# Nanobody replacements against Transmembrane protein 256-like

The target is Transmembrane protein 256-like, from Streptophytina.

Target sequence: MMAAESMMAKLYPWHQVAAVSGAVGIGLGAFGAHVFKPQNPIYKEVWKTASLYHLVHTAALLATPVTKHPNIFGGLVTAGILAFSGSCYTVAYFEDRKYSFLAPFGGLAFIAAWGSLLF

Starting nanobody (numbered sequentially, like the target): QVQLVESGGGLVQVGGSLRLSCVVSGSDIGGKTMGWYRQAPGKRREMVADIFSDGGLMYAGSVKGRFTISRDNAKKTSYLQMNNVKPEDTGVYYCRLNAGGKYWGQGTQVTVSS

Every structure and outcome here is a computed prediction, and none has been checked by experiment.

## Trial 1: S53P

The starting design serves as the reference until a trial improves on it. Its S53, in CDR2, only grazes target loop residues D96, R97 and K98. In which direction does S53P push binding?

Prediction: Downward. The variant has no reliably modelled placement on the target and is set aside. Proline removes the hydroxyl and restricts the backbone, either of which could unsettle this loop.

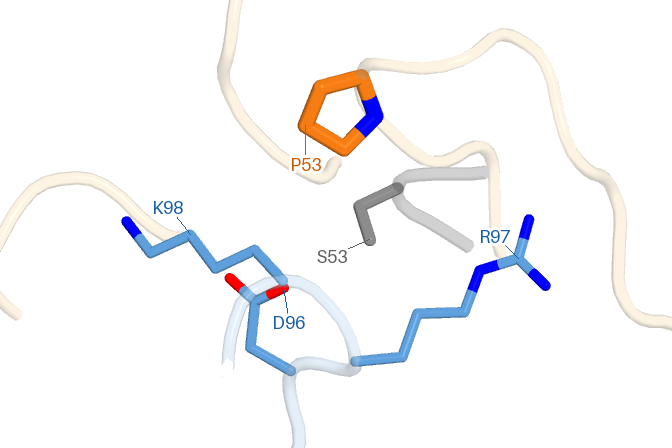
S53P near target D96, R97 and K98, with the old side chain gray, the new one orange and target residues blue, as in all close-ups. Throughout, dashed lines are the polar contacts of just the one model drawn; the text goes by what most predictions agree on, which may be fewer bonds.

## Trial 2: D54G

Binder D54, in CDR2, forms a salt bridge with target R97. Is there any binding penalty from D54G?

Prediction: Yes, a penalty, and the binding arrangement becomes uncertain. Glycine has no side chain to pair with the arginine and makes the loop more flexible, so the lost charge is a likely cause, though perhaps not the only one.

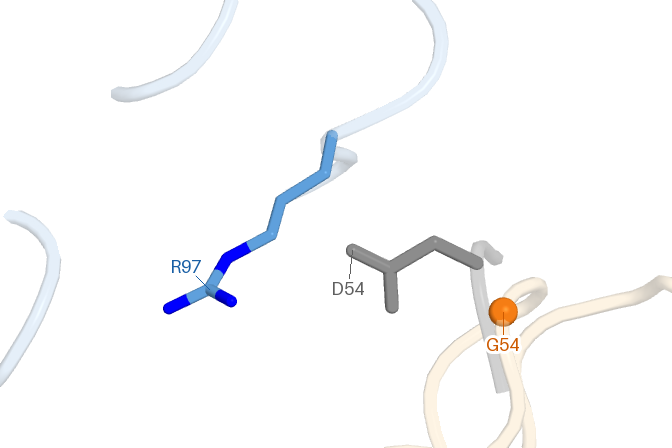
D54G beside target R97.

## Trial 3: D50G and K102R

Binder D50, in CDR2, hydrogen-bonds to target N40. Binder K102, in CDR3, lies against target E95 and forms a salt bridge with it. Should D50G with K102R be considered a gain-of-binding variant?

Prediction: No, it loses binding, and no convincing complex emerges. Arginine keeps the positive charge, whereas glycine gives up the side-chain hydrogen bond. That makes D50G the more obvious suspect, but the effects cannot be separated.

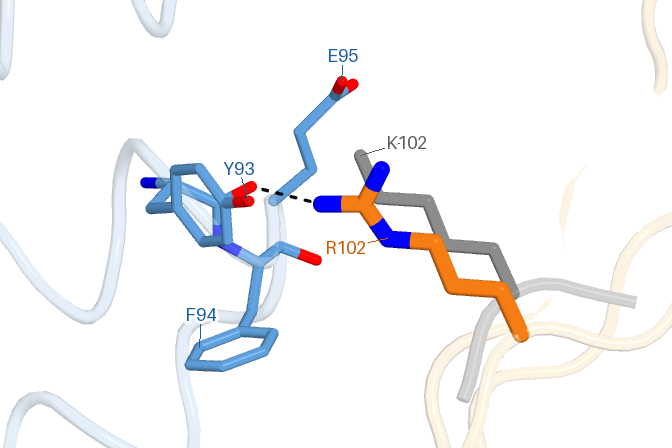
K102R with target Y93, F94 and E95.

## Trial 4: D50N and R96Y

Binder D50 supplies the hydrogen bond to target N40, while binder R96, in CDR3, makes a salt bridge with target E95. How is binding affected by D50N together with R96Y?

Prediction: Negatively, with the nanobody's position left in doubt. Both replacements remove a charge, and tyrosine also brings a rigid ring. Asparagine can still form hydrogen bonds, but this pair cannot show whether it would suffice at position 50.

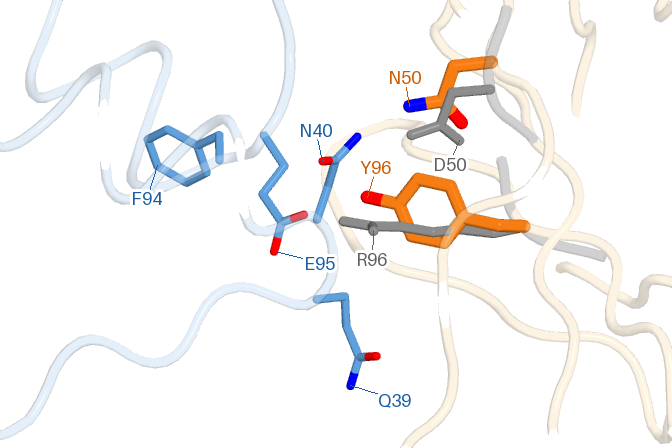
R96Y and D50N with target Q39, N40, F94 and E95.

## Trial 5: F52Y

Binder F52, in CDR2, rests against target R97. Is F52Y predicted to strengthen or weaken binding?

Prediction: Weaken it; the variant finds no dependable fit. Tyrosine adds only a hydroxyl, which suggests that the site lacks either room or a partner for a polar group at the ring's tip.

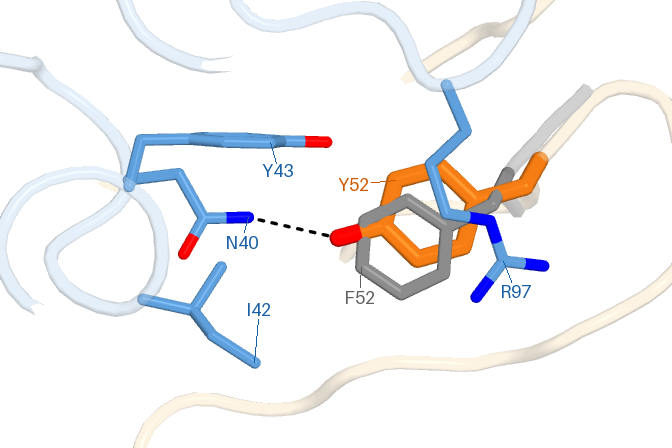
F52Y among target N40, I42, Y43 and R97.

## Trial 6: S53W

Binder S53 sits at the edge of contact with target D96, R97 and K98. In which direction does S53W move binding?

Prediction: Downward, with no trustworthy model of the complex. A light contact need not mean spare room. Tryptophan may crowd the target loop, and it also lacks serine's hydroxyl.

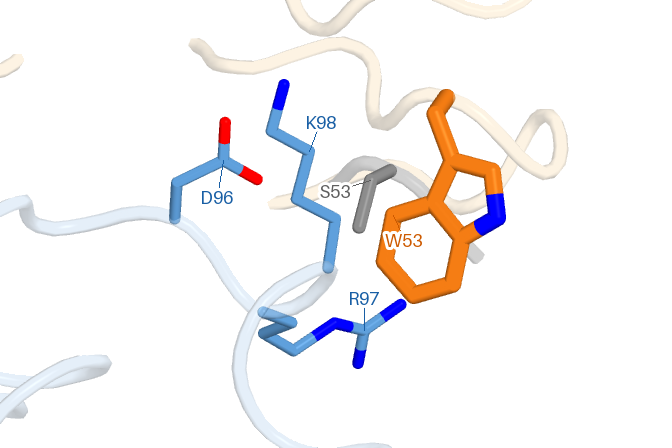
S53W next to target D96, R97 and K98.

## Trial 7: T33Y and N98H

Binder T33, in CDR1, just brushes target D96. Binder N98, in CDR3, hydrogen-bonds to the backbone of target E95. Do T33Y and N98H together carry a binding penalty?

Prediction: Yes, they do, and the docking is unresolved. Both introduce rings that may crowd the target loop, and histidine may not reproduce the backbone hydrogen bond. Neither can be blamed individually.

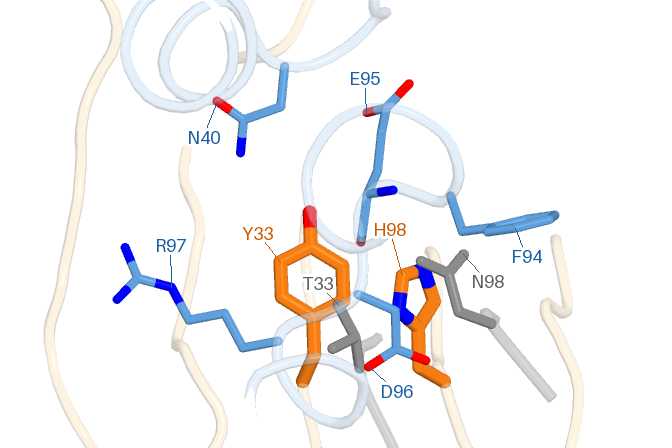
N98H and T33Y with target N40, F94, E95, D96 and R97.

## Trial 8: D50Y

This trial changes only binder D50, the hydrogen-bond partner of target N40. Does D50Y count as a gain-of-binding variant?

Prediction: No, it loses binding and cannot be placed with confidence. Tyrosine can form hydrogen bonds, but its hydroxyl lies much farther from the backbone than aspartate's carboxylate and probably cannot serve the same partner.

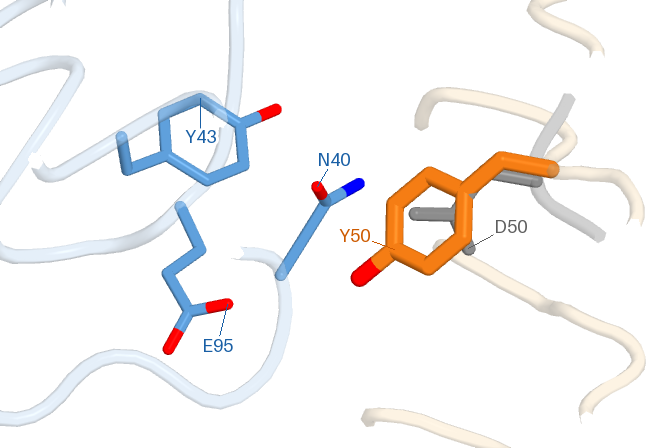
D50Y near target N40, Y43 and E95.

## Trial 9: D50V

Binder D50, still bonded to target N40 in the reference, now becomes valine. How does D50V affect binding?

Prediction: Negatively, again without a reliable complex. Valine is compact but its side chain cannot hydrogen-bond. Since both small and large replacements fare worse, the likely requirement is a polar group with the right reach, perhaps with aspartate's charge too.

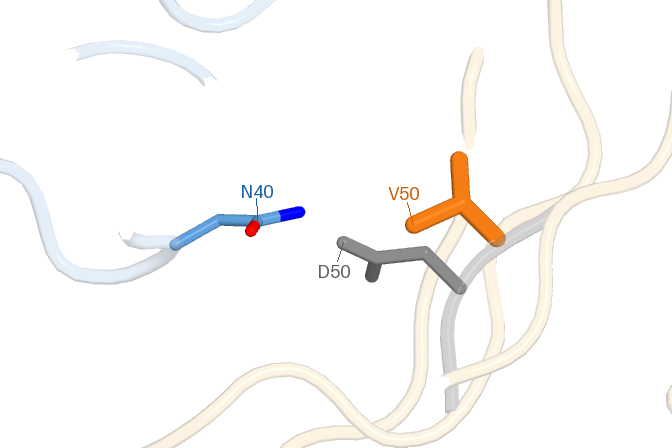
D50V beside target N40.

## Trial 10: N98S

Binder N98 reaches the backbone of target E95 with a hydrogen bond. Is N98S expected to strengthen or weaken binding?

Prediction: Weaken it, leaving the binding geometry unclear. Serine is polar but shorter, and may fall short of the target backbone. With the earlier histidine variant, this hints that asparagine's particular length and shape matter.

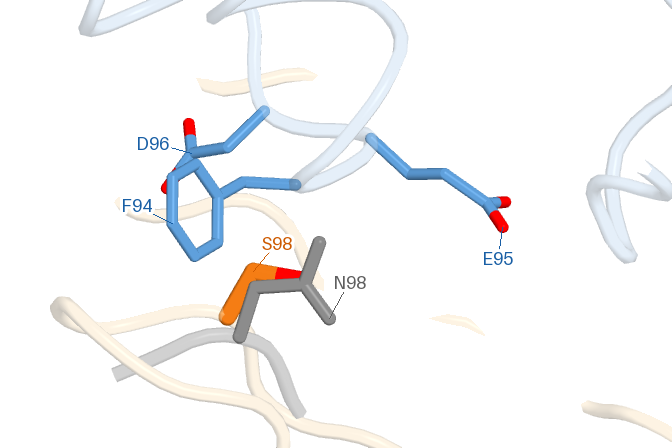
N98S with target F94, E95 and D96.

## Trial 11: S53A

Binder S53 makes only glancing contact with target D96, R97 and K98. Which way does S53A push binding?

Prediction: Downward, and no well-supported placement is found. Alanine adds no bulk, so crowding cannot explain every loss here. The hydroxyl itself seems useful, although the reference's contacts do not show why. The starting design remains the reference.

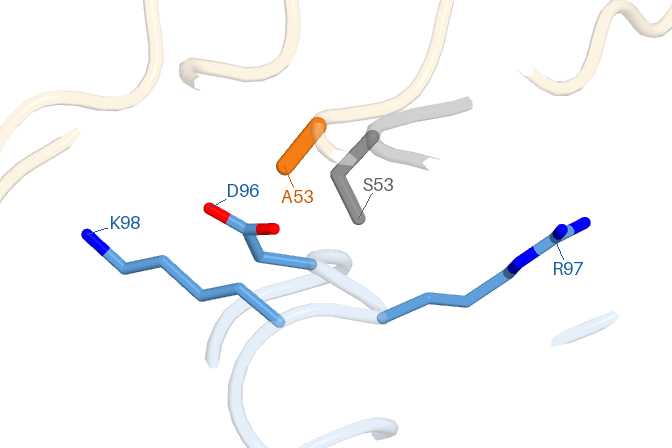
S53A near target D96, R97 and K98.

## Trial 12: R96N

Binder R96 pairs with target E95 through a salt bridge. Any binding penalty from R96N?

Prediction: None; it is a bonus, and R96N is carried into the reference. Binder N96 has no lasting contact with the target, but binder S53 gains a hydrogen bond to target D96. The nanobody may settle a little differently, benefiting CDR2. The salt bridge from position 96 appears dispensable.

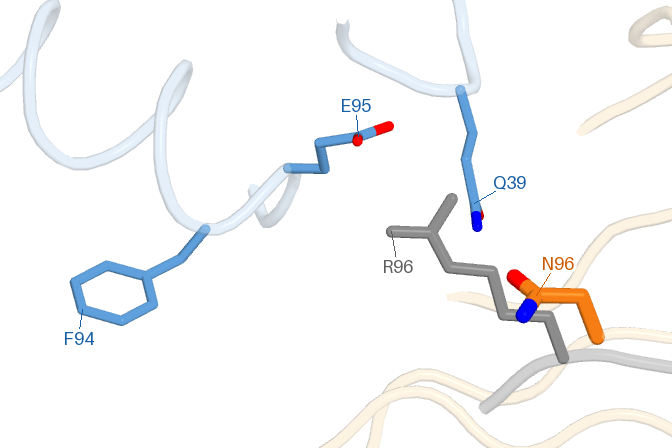
R96N with target Q39, F94 and E95.

## Trial 13: M58Y

Binder M58, in CDR2, leans on I42 in a target helix. Should M58Y be considered a gain-of-binding variant?

Prediction: No, binding is about neutral, and the reference keeps methionine. Tyrosine retains the contact with target I42 and also touches target N40. Either side chain can apparently cover the nonpolar isoleucine, and the broader contact brings no clear advantage.

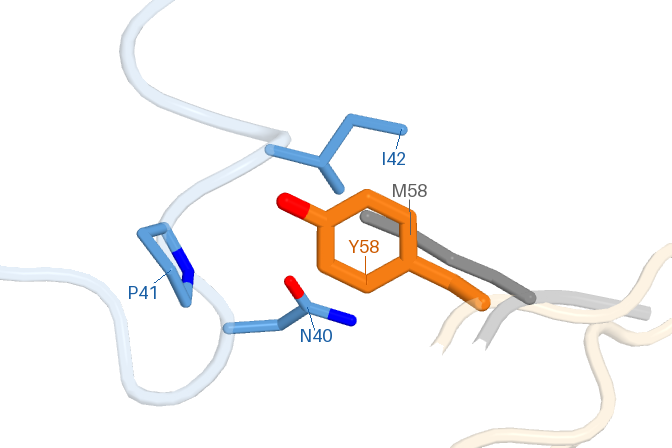
M58Y against target N40, P41 and I42.

## Trial 14: S53A with N96 in place

In the current reference, binder S53 hydrogen-bonds to target D96 and to the backbone of target K98. How is binding affected by S53A in this setting?

Prediction: Very negatively, with no credible bound arrangement. Alanine's side chain can make neither bond. The loss is larger than in the starting design, consistent with the hydroxyl now playing a more direct part.

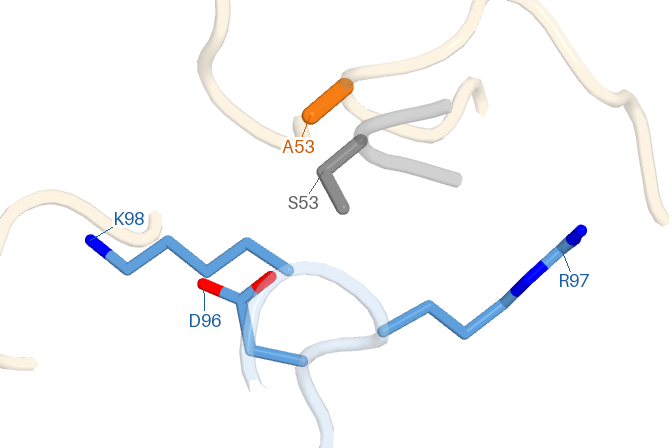
S53A beside target D96, R97 and K98.

## Trial 15: F52H

Binder F52 lays its ring against target R97. Is F52H predicted to strengthen or weaken binding?

Prediction: Weaken it greatly, and the variant's own placement is uncertain. Histidine is aromatic but smaller and more polar than phenylalanine. Taken with F52Y, this suggests that the site prefers a fully nonpolar ring.

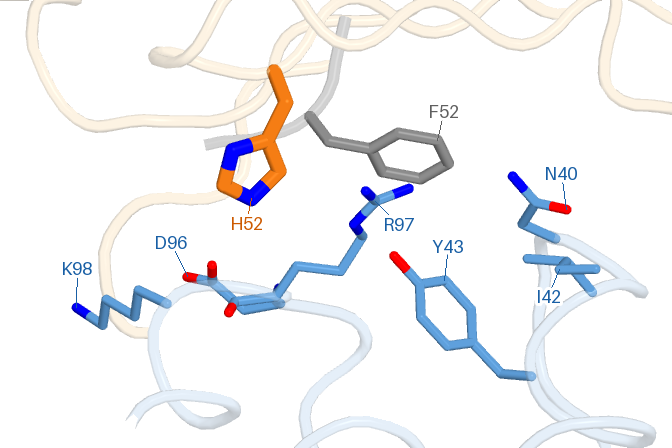
F52H laid onto the earlier design's pose, with target N40, I42, Y43, D96, R97 and K98.

## Trial 16: G56E

Binder G56, in CDR2, has no persistent contact with the target. In which direction does G56E push binding?

Prediction: Upward, and G56E joins R96N in the reference. Binder E56 forms a salt bridge with target R97, which also pairs with binder D54. An arginine can engage carboxylates from several sides, so the added charge pairing probably accounts for the gain.

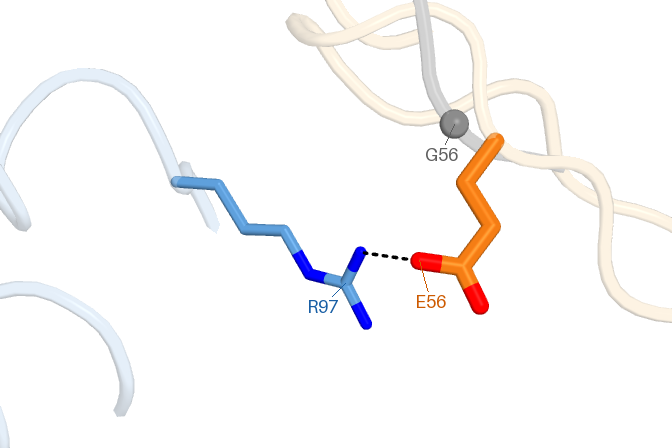
G56E beside target R97.

## Trial 17: S53V

Binder S53 now hydrogen-bonds to the backbone of target K98. Is there a binding penalty from S53V?

Prediction: Yes, a large one, so serine stays. Valine presses against target R97, and binder N98 gains contact with target D96, but the backbone hydrogen bond from position 53 is gone. Nonpolar contact seems a poor substitute for the hydroxyl, which every replacement tried here removes.

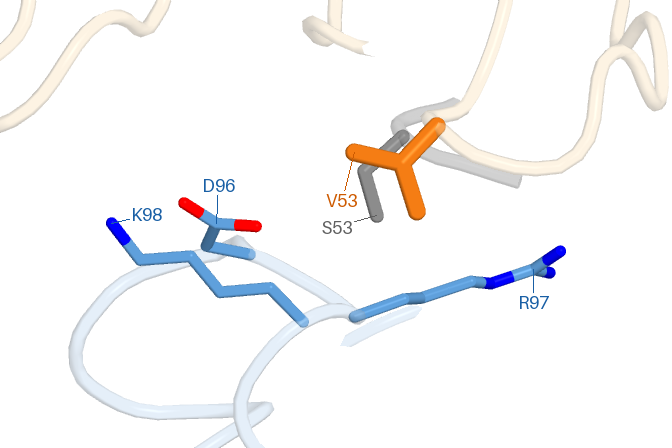
S53V with target D96, R97 and K98.

## Trial 18: T33S and N96R

Binder T33 lightly touches target E95 and D96, while binder N96 makes no consistent target contact. Does T33S with N96R, which restores the original arginine, qualify as a gain-of-binding variant?

Prediction: Yes, it gains a great deal, and both replacements enter the reference. Binder S33 only skims target D96, and the restored arginine holds no stable contact. The clearer change is at binder N98, which now hydrogen-bonds to and nestles against target D96 while losing a hydrogen bond to the backbone of target F94.

Removing threonine's methyl group may let the surfaces settle differently, but neither replacement is isolated here. The contacts do not explain why leaving arginine helps earlier and returning to it is part of a gain now.

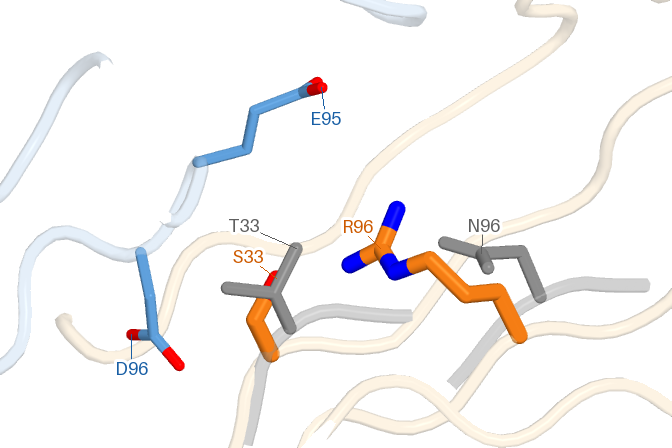
T33S and N96R with target E95 and D96.

## Trial 19: F52S and K102D

Binder F52 now fits against target I42, Y43 and R97. Binder K102 lies along target E95 and forms a salt bridge with it. How is binding affected by F52S with K102D?

Prediction: Very negatively, and neither is kept. Binder S52 touches only target R97, binder D102 merely grazes target Q39, and binder N98 loses its hold on target D96.

Elsewhere, binder Y37 gains a hydrogen bond to the target N40 backbone, binder S53 bonds to target D96, and binder R96 meets target Q39. These apparently cannot offset the losses. Both the missing ring and the reversed charge near target E95 are plausible causes.

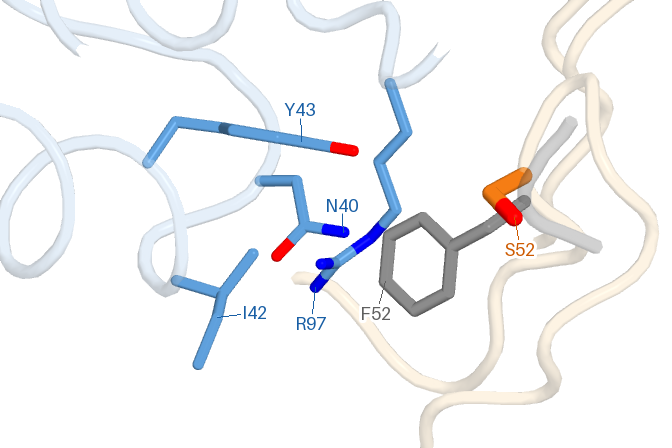
F52S with target N40, I42, Y43 and R97.

## The resulting design

The best design comes from trial 18 and differs from the start by T33S and G56E, with position 96 back to arginine. Its predicted binding is far better than the starting design's, and its interface is modelled with confidence.

Final sequence: QVQLVESGGGLVQVGGSLRLSCVVSGSDIGGKSMGWYRQAPGKRREMVADIFSDGELMYAGSVKGRFTISRDNAKKTSYLQMNNVKPEDTGVYYCRLNAGGKYWGQGTQVTVSS

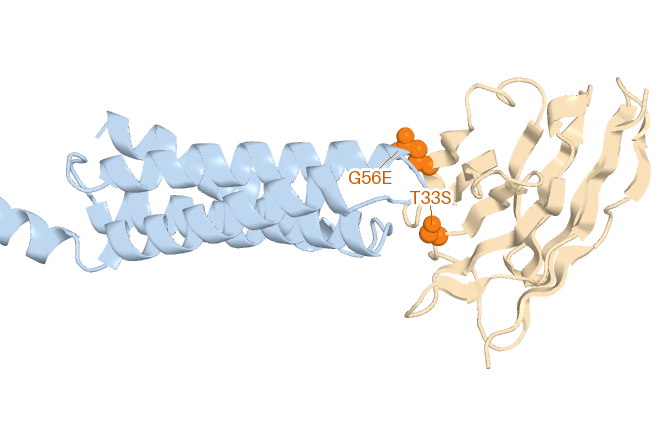
The whole final complex, with the target pale blue, the binder pale orange and side chains that differ from the start as orange spheres.

## What this target wants from a binder

Around the target loop from E95 to K98, the predictions favor complementary charges and well-placed hydrogen bonds. Acidic binder residues D54 and E56 pair with target R97, and positively charged binder K102 pairs with target E95. Binder S53 offers a small hydroxyl side chain to the target K98 backbone, while the amide of binder N98 engages target D96 and the E95 backbone.

Across target Q39 to Y43, they favor mostly nonpolar or aromatic cover. Binder F52 spans target I42, Y43 and R97, and methionine or tyrosine at binder position 58 covers target I42. Binder framework residues Y37 and W104 meet target Q39, and M47 meets target N40, though none of these is varied. Target N40 also takes a hydrogen bond from binder D50, where aspartate is preferred. Serine at binder position 33 with arginine at 96 is favored as a pair, without a strong direct contact from either.

The predictions argue against removing the binder's S53 hydroxyl or D54 charge, making F52 more polar, shortening N98, or putting valine or tyrosine at position 50. Rings at binder positions 33 and 98 and a negative charge at 102 are also suspect, although they appear only in paired replacements.